A binder to this site on a RidA family protein has to reconcile two kinds of chemistry. The helices and loops of the site set acidic and basic side chains, which are costly to strip of water, beside alanine, leucine and tryptophan, which favour burial. The candidate here is a nanobody, altered in successive trials that each start from the running best. All structures and effects on binding described below come from computation, and none from experiment.

The target sequence is: MSNSGTPRALRGVNPADVKPGGHYSSAMIAGDFVFLSGQTPRDADRQVIGDSIEEQTHATLANVERVLAAAGAGLEDVVKVTVYLTDMTLFSRFNARYSSWFARHEPARTTVEVGLQGVLVEIDVVAYLGN

The starting nanobody is: ELQLVESGGGLVQAGGSLTVSCAASGFTDSIYYTGWSRQAPGKERELVAMIYFSDYKKYADTVEGRFTISRDNAKNTLYLQMNSLKPEDTAMYYCVARALVEVGGVLVPRTYWGQGTQVTVSG

Predicted structure:
Amino acid sequence: MSNSGTPRALRGVNPADVKPGGHYSSAMIAGDFVFLSGQTPRDADRQVIGDSIEEQTHATLANVERVLAAAGAGLEDVVKVTVYLTDMTLFSRFNARYSSWFARHEPARTTVEVGLQGVLVEIDVVAYLGN
Amino acid sequence: ELQLVESGGGLVQAGGSLTVSCAASGFTDSIYYTGWSRQAPGKERELVAMIYFSDYKKYADTVEGRFTISRDNAKNTLYLQMNSLKPEDTAMYYCVARALVEVGGVLVPRTYWGQGTQVTVSG
């Protein structure tokens, strides 16, 4: 449907140096929203960064930020966060690191315990560009 | 109100180096990322370098390998080290910051700009 001459479109986004681990985009832009695939604490060669939940939380959120930047967004635009932890006994330590990244605003968040391959944490987000 | 004040601009010969600085004051706790843009006469403003919350750094292709962005969070100061300067780098250099600010009880993302510092590369 044409509205003001602008077609509606879905646009997949990947950071320039990063291939996804499977058949998916790192982010999808739909209108004013940006949806990220789950980010893990891995480098460009898919190797795990850090051994502790603190290190892995930092690395995961840094990857979230990189993907957001590729989509023209930033951490300030995040409205929803989903956190996947391999072990809920890690929650307090995870949360301490996570909180410093969102101290300025508090997006809606869900945290669940799930099986993860080789990592302690995975995070996806939704960002809103419409202000 | 967040304020950004640039300094360190000036005249430099081609091939030379210069460091410009940006001092931030006010709502500095609200800054998510900061960087440098430039505007040459008769051209549109272009992003030169950004440094994000995670210290992820992004550079324009035209300056990659020659310019380095850095920050000192204790002093709320952003730096741009410019090496191997070319006449094409002549521009007004603006500090930019993206922050969340409270307006009427609501947090709103906003972009703040400094007034700029002139860099002129001769030769």
């Amino acid at each position: 449907m044409s509205n003001s001459g602008t077609p509606r479109a879905l646009r997949g986004v990947n950071p320039a140096d990063v291939k996804p681990g499977g058949h998916y985009s790192s982010a999808m832009i739909a209108g004013d929203f940006v949806f990220l695939s789950g980010q893990t604490p891995r480098d460009a060669d898919r190797q795990v960064i850090g051994d502790s939940i603190e290190e892995q939380t930092h690395a995961t959120l840094a990857n979230v930020e990189r993907v957001l930047a590729a989509a023209g967004a930033g951490l300030e635009d995040v409205v929803k966060v989903t956190v996947y932890l391999t072990d809920m006994t890690l929650f307090s330590r995870f949360n301490a690191r996570y909180s410093s990244w969102f101290a300025r605003h508090e997006p809606a968040r869900t945290t669940v315990e799930v099986g993860l391959q080789g990592v302690l944490v995975e995070i996806d987000v939704v960002a809103y560009l419409g202000n | 109100e967040l304020q950004l004040v640039e300094s360190g601009g000036g005249l430099v010969q081609a091939g030379g180096s210069l460091t410009v600085s940006c001092a931030a004051s006010g709502f500095t706790d609200s800054i998510y990322y900061t960087g440098w843009s430039r505007q040459a006469p008769g051209k549109e403003r272009e992003l030169v370098a950004m440094i994000y919350f995670s210290d992820y750094k992004k550079y324009a292709d035209t300056v990659e390998g020659r310019f380095t962005i850095s920050r000192d969070n204790a002093k709320n100061t952003l730096y741009l080290q410019m090496n191997s300067l070319k006449p094409e780098d002549t521009a007004m250099y603006y500090c930019v910051a993206r922050a969340l600010v409270e307006v009427g009880g609501v947090l709103v993302p906003r972009t703040y700009w400094g007034q700029g510092t002139q860099v002129t590369v001769s030769g």

Residues are numbered sequentially along each chain, without an antibody numbering scheme. In the starting model, the binder's CDR2 loop lies against the target helix bearing Glu65, while CDR1 and CDR3 converge around target Glu76, Arg104 and His105.

The first trial, Tyr33→Trp in CDR1, is predicted to improve binding. The tyrosine rests against target Glu76 and hydrogen-bonds to it, whereas the tryptophan keeps only a hydrogen bond, so the contacts do not explain the gain. The variant becomes the running best.

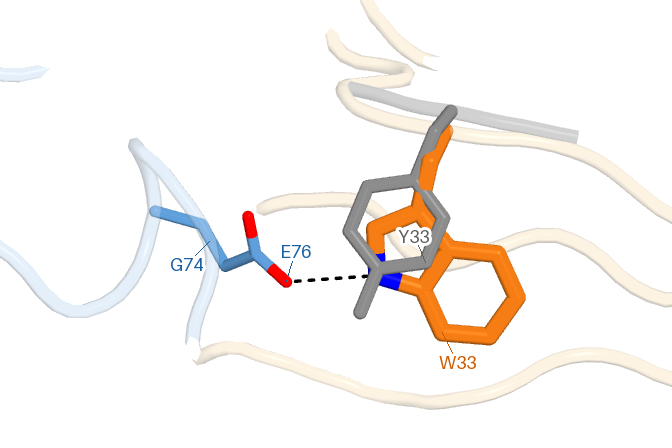
Tyr33→Trp is shown beside target Gly74 and Glu76, with the old side chain in gray, the new one in orange and target residues in blue. The close-ups each come from a single predicted structure, whose polar contacts are dashed; a bond that most other predictions lack is treated as absent in the text.

Combining Asp29→Phe in CDR1, Tyr52→Phe in CDR2 and Arg98→Gly in CDR3 gives a far poorer predicted binder, which cannot be placed reliably on the target. In the running best, Asp29 and Arg98 form salt bridges with target Arg104 and Glu76 respectively, and Tyr52 lies against target Glu65 and Ala69. Removing both charge pairs is a plausible cause, although the trial does not separate the changes.

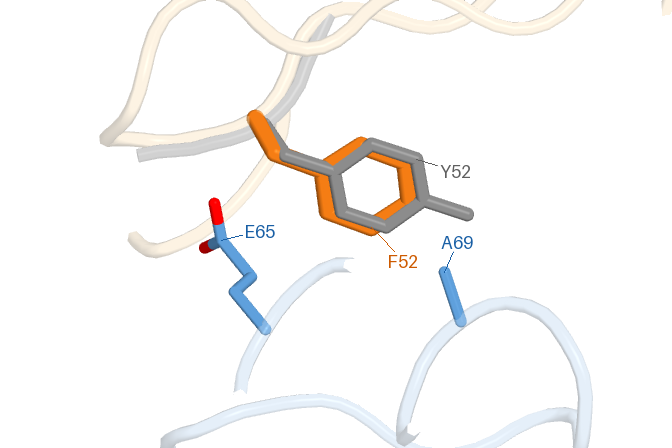
Tyr52→Phe is shown near target Glu65 and Ala69, with the variant laid onto the earlier design's pose.

With Tyr32→Lys in CDR1, predicted binding is about the same. The tyrosine touches target Leu75, Glu76 and His105 and hydrogen-bonds to the histidine. Lysine stays against Glu76 and instead bonds to the backbone of target Trp101, while binder Ser30 loses contact with target Arg104. The new bond may offset the losses, but the change is not kept.

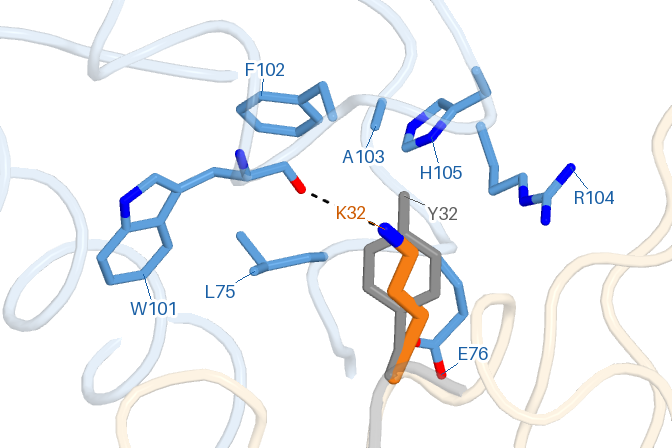
Tyr32→Lys is shown among target Leu75, Glu76 and the stretch from Trp101 to His105.

Tyr32→Ser, together with Lys57→Ala in CDR2 and Val106→Arg in CDR3, also leaves predicted binding essentially unchanged. The small serine retains only the contact with target Glu76, and binder positions 57 and 106 make no lasting contact before or after. Binder Lys58 gains a hydrogen bond to the backbone of target Ala69. The ring at position 32 appears dispensable in this setting, and the running best stands.

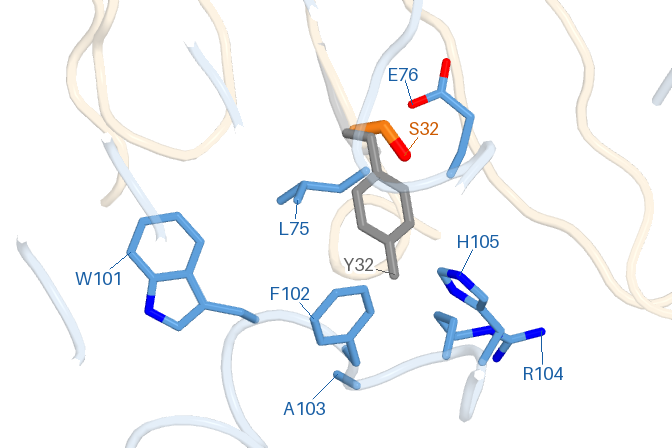
Tyr32→Ser is shown with target Leu75, Glu76 and residues Trp101 to His105.

A variant carrying Trp33→Arg in CDR1 with Leu107→Ile and Arg110→Tyr in CDR3 outperforms the running best in silico by a wide margin. Where tryptophan offers a hydrogen bond to target Glu76, arginine forms salt bridges with both Glu76 and Asp77 and lies against Ala73 and Glu76. Leu107 rests on target His105, but isoleucine only grazes that residue and Arg104, and binder Tyr32 also loses its hold on His105. Position 110 has no steady contact in either form. A positive charge facing adjacent carboxylates is the likeliest source of the gain, though no variant isolates it. All three changes are carried forward.

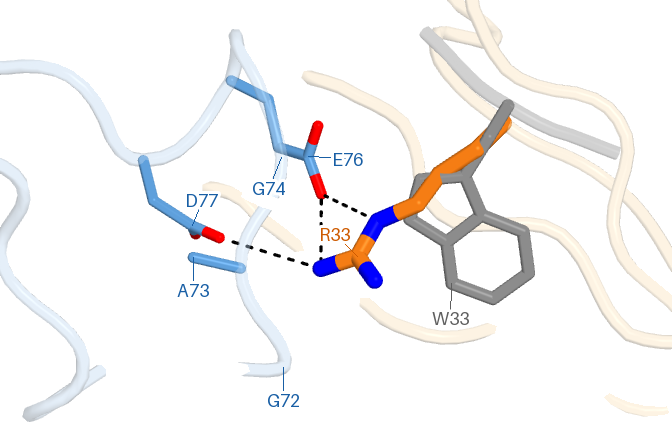
Trp33→Arg is shown beside target Gly72, Ala73, Gly74, Glu76 and Asp77.

When Arg33→Tyr, Phe53→Trp in CDR2 and Arg98→His are made together, predicted binding is much weaker, and the model settles on no dependable pose. In the running best, both arginines pair with target Glu76 and Asp77, while Phe53 sits against target Leu75 and Trp101. Neither tyrosine nor a mostly neutral histidine replaces those charges, and tryptophan may crowd the nonpolar patch. The variant is set aside.

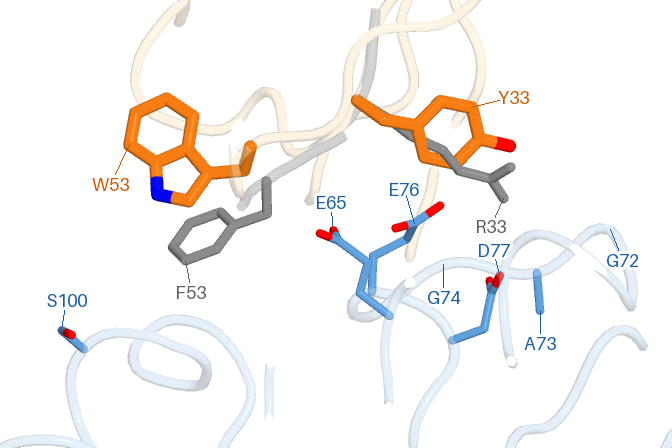
Arg33→Tyr and Phe53→Trp are overlaid on the earlier design's pose, near target Glu65, Glu76, Asp77 and Ser100.

The combination of Tyr32→Gly, Tyr52→Phe and Phe53→Leu is predicted to impair binding. Tyr32 now lies against target Leu75, Glu76 and Arg104, whereas glycine scarcely reaches Glu65 and Glu76. Phe52 and Leu53 keep their predecessors' partners. The cost could come from lost packing or added flexibility at position 32, or from the smaller surface of leucine, and none of the changes is retained.

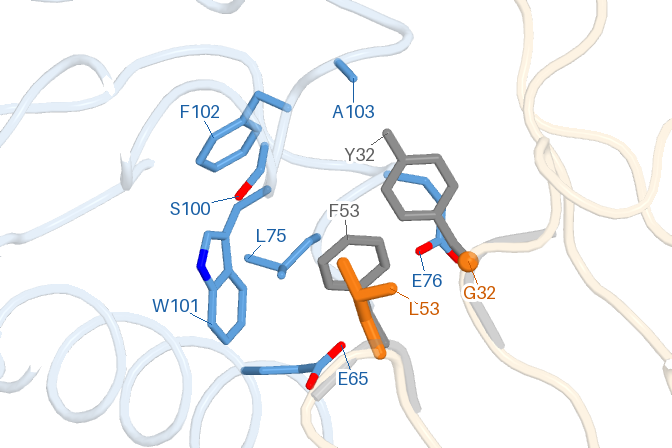
Phe53→Leu and Tyr32→Gly are shown with target residues including Glu65, Leu75, Glu76 and Trp101.

Ser54→Ala in CDR2 yields a poorer predicted binder. Serine hydrogen-bonds to target Glu65 through both backbone and side chain, and touches target Ala62 and Trp101. Alanine keeps only the backbone bond and the Trp101 contact, and binder Ser30 slips from target Arg104. The hydroxyl probably helps to satisfy the carboxylate of Glu65, and serine stays.

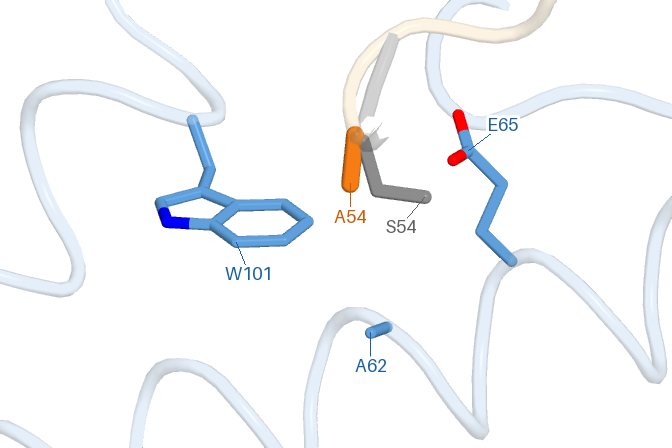
Ser54→Ala is shown with target Ala62, Glu65 and Trp101.

At the neighbouring position, Phe53→Ser is predicted to impair binding severely. The backbone hydrogen bond to target Glu65 survives, but the packing against target Leu75 and Trp101 disappears. Binder Tyr32 regains its contact and hydrogen bond with target His105 without making up the difference. This single change suggests that covering the nonpolar patch is central to the interface, and phenylalanine is kept.

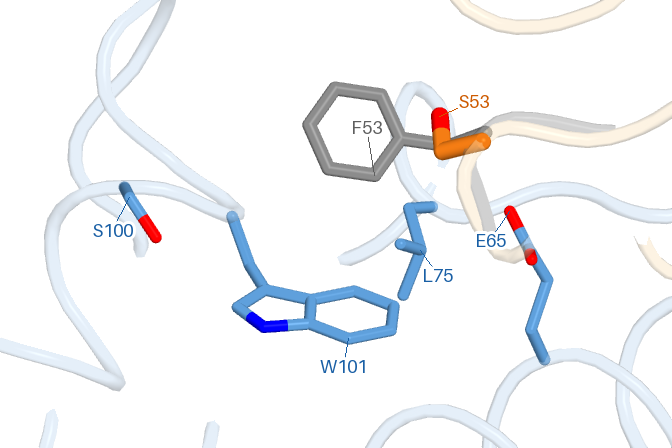
Phe53→Ser is shown with target Glu65, Leu75, Ser100 and Trp101.

Made alone, Tyr52→Phe has little effect on predicted binding. Either ring lies against target Glu65 and Ala69, although the variant lacks the contact between binder Ser30 and target Arg104. The hydroxyl thus seems unimportant, and its removal is unlikely to account for the earlier combined losses. The running best retains tyrosine.

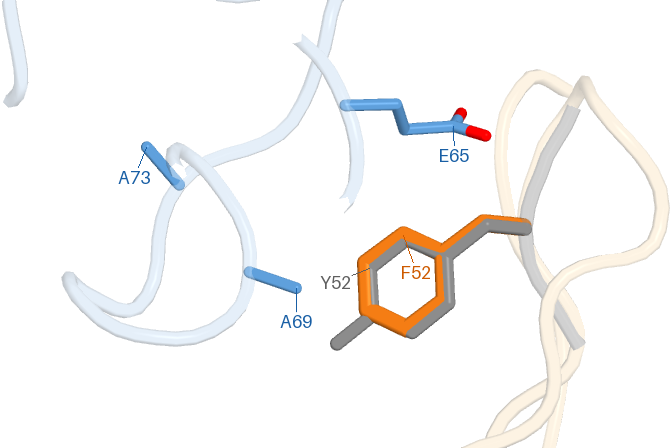
Tyr52→Phe is shown beside target Glu65, Ala69 and Ala73.

The variant with Arg33→Pro, Tyr52→Phe and Phe53→Tyr underperforms greatly in silico and is discarded. Proline gives up the salt bridges to target Glu76 and Asp77, hardly reaching the former, and may also distort CDR1. Both aromatic positions keep their contacts, and Tyr53 adds a hydrogen bond to the backbone of target Ser100. The pattern points to position 33, although a cost from the new hydroxyl cannot be excluded.

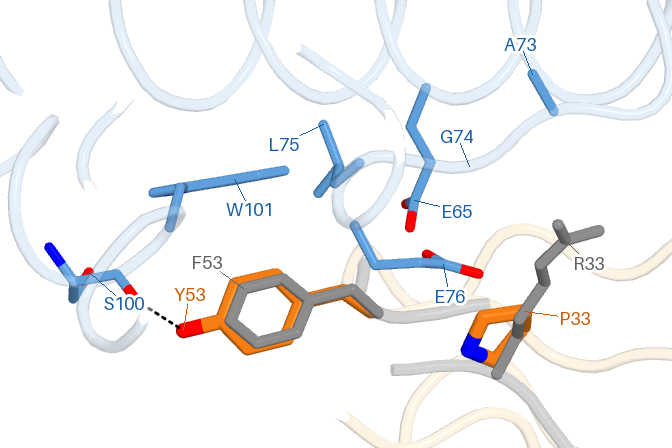
Phe53→Tyr and Arg33→Pro are shown with target residues including Leu75, Glu76, Ser100 and Trp101.

After Tyr56→Ile in CDR2, predicted binding is weaker. Tyrosine lies across target Arg66 and Ala69, whereas isoleucine touches Glu65 and Arg66. A flat ring may suit this helix face, with its long arginine side chain, better than a short, branched group does. Tyrosine remains in place.

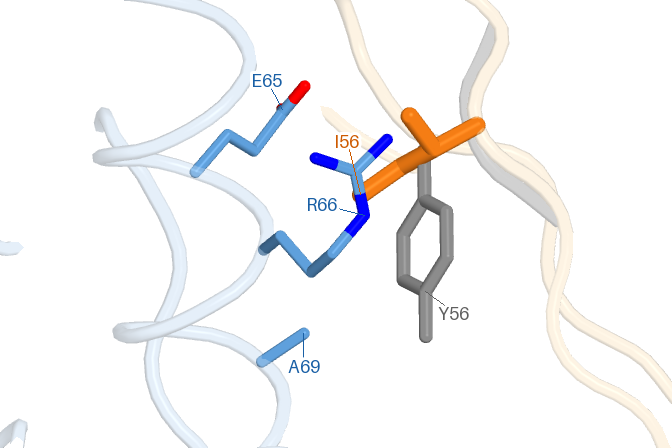
Tyr56→Ile is shown with target Glu65, Arg66 and Ala69.

Arg98→Gln in CDR3 makes a much poorer predicted binder. Arginine presses against target Glu76 and pairs with both it and Asp77, while the shorter, neutral glutamine only brushes Glu76. Because the change is made alone, it suggests that polarity is insufficient here and that charge and reach matter. The arginine is retained.

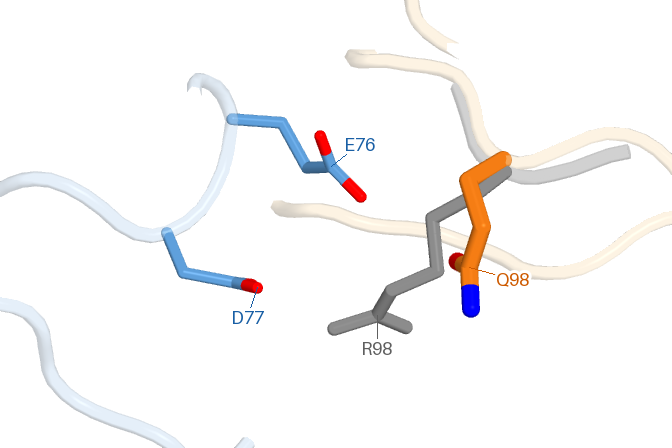
Arg98→Gln is shown with target Glu76 and Asp77.

Together, Arg33→His, Tyr52→His and Phe53→Met are predicted to impair binding greatly, and they are not adopted. No trustworthy pose emerges, so the new contacts are unknown. The changes remove an arginine from the target's acidic pair and replace the rings that meet target Ala69, Leu75 and Trp101, and any of these losses could contribute.

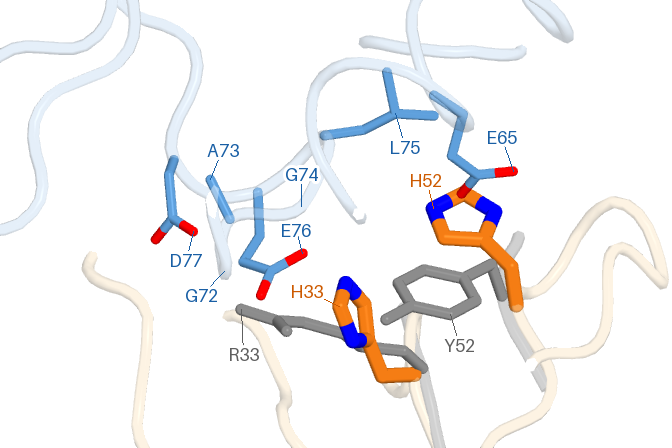
Arg33→His and Tyr52→His are laid onto the earlier design's pose, beside target Glu65 and residues Gly72 to Asp77.

With Ser30→Lys and Tyr32→Lys in CDR1 and Arg98→Leu in CDR3, predicted binding is far weaker, and the nanobody's placement is again uncertain. In the running best, Ser30 and Tyr32 both touch target Arg104, which could repel the lysines. Leucine also cannot form the salt bridges of Arg98, a loss that the glutamine variant suggests could be enough by itself.

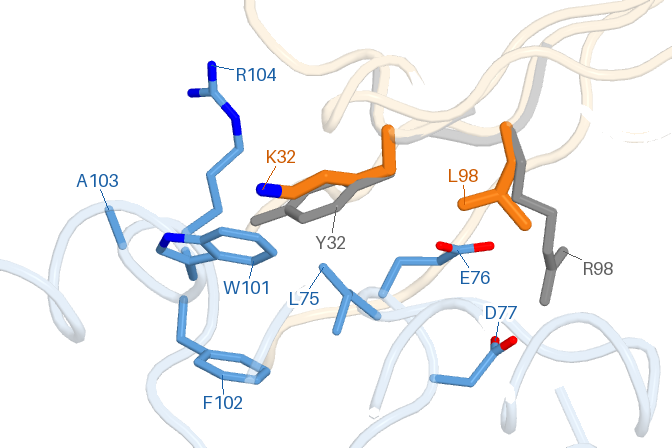
Tyr32→Lys and Arg98→Leu are overlaid on the earlier design's pose, near target Leu75, Glu76, Asp77 and Arg104.

The best design overall therefore differs from the start by Tyr33→Arg, Leu107→Ile and Arg110→Tyr. It is a far better predicted binder than the starting nanobody, and its interface is modelled with confidence.

Its sequence is: ELQLVESGGGLVQAGGSLTVSCAASGFTDSIYRTGWSRQAPGKERELVAMIYFSDYKKYADTVEGRFTISRDNAKNTLYLQMNSLKPEDTAMYYCVARALVEVGGVIVPYTYWGQGTQVTVSG

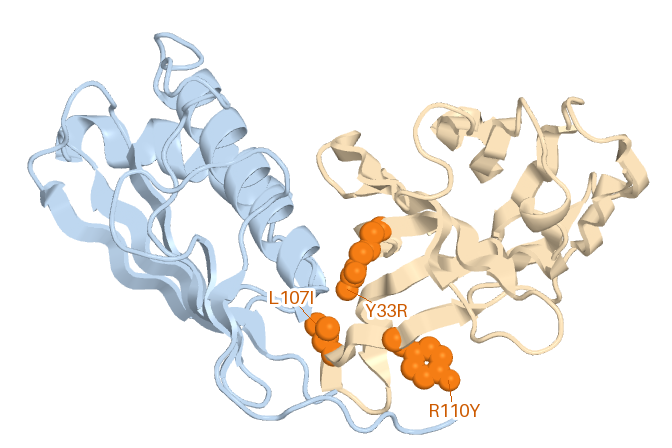
The whole final complex is shown with the target in pale blue, the binder in pale orange and the side chains that differ from the start as orange spheres.

The predictions favour a binder that meets target Glu76 and Asp77 with long, positively charged side chains. The case for arginine is direct at binder position 98 and rests on combined changes at position 33. They also favour a hydrophobic side chain at position 53, with phenylalanine the best supported, over target Leu75 and Trp101. Along the adjoining helix, serine at position 54 supplies a hydroxyl to target Glu65, and tyrosine is preferred to isoleucine at position 56. Position 52 accepts tyrosine or phenylalanine, and position 32 tolerates lysine or serine, at least alongside Trp33. The changes to avoid are those that neutralise either arginine, put a small polar residue at position 53, or remove the hydroxyl at 54 or the ring at 56.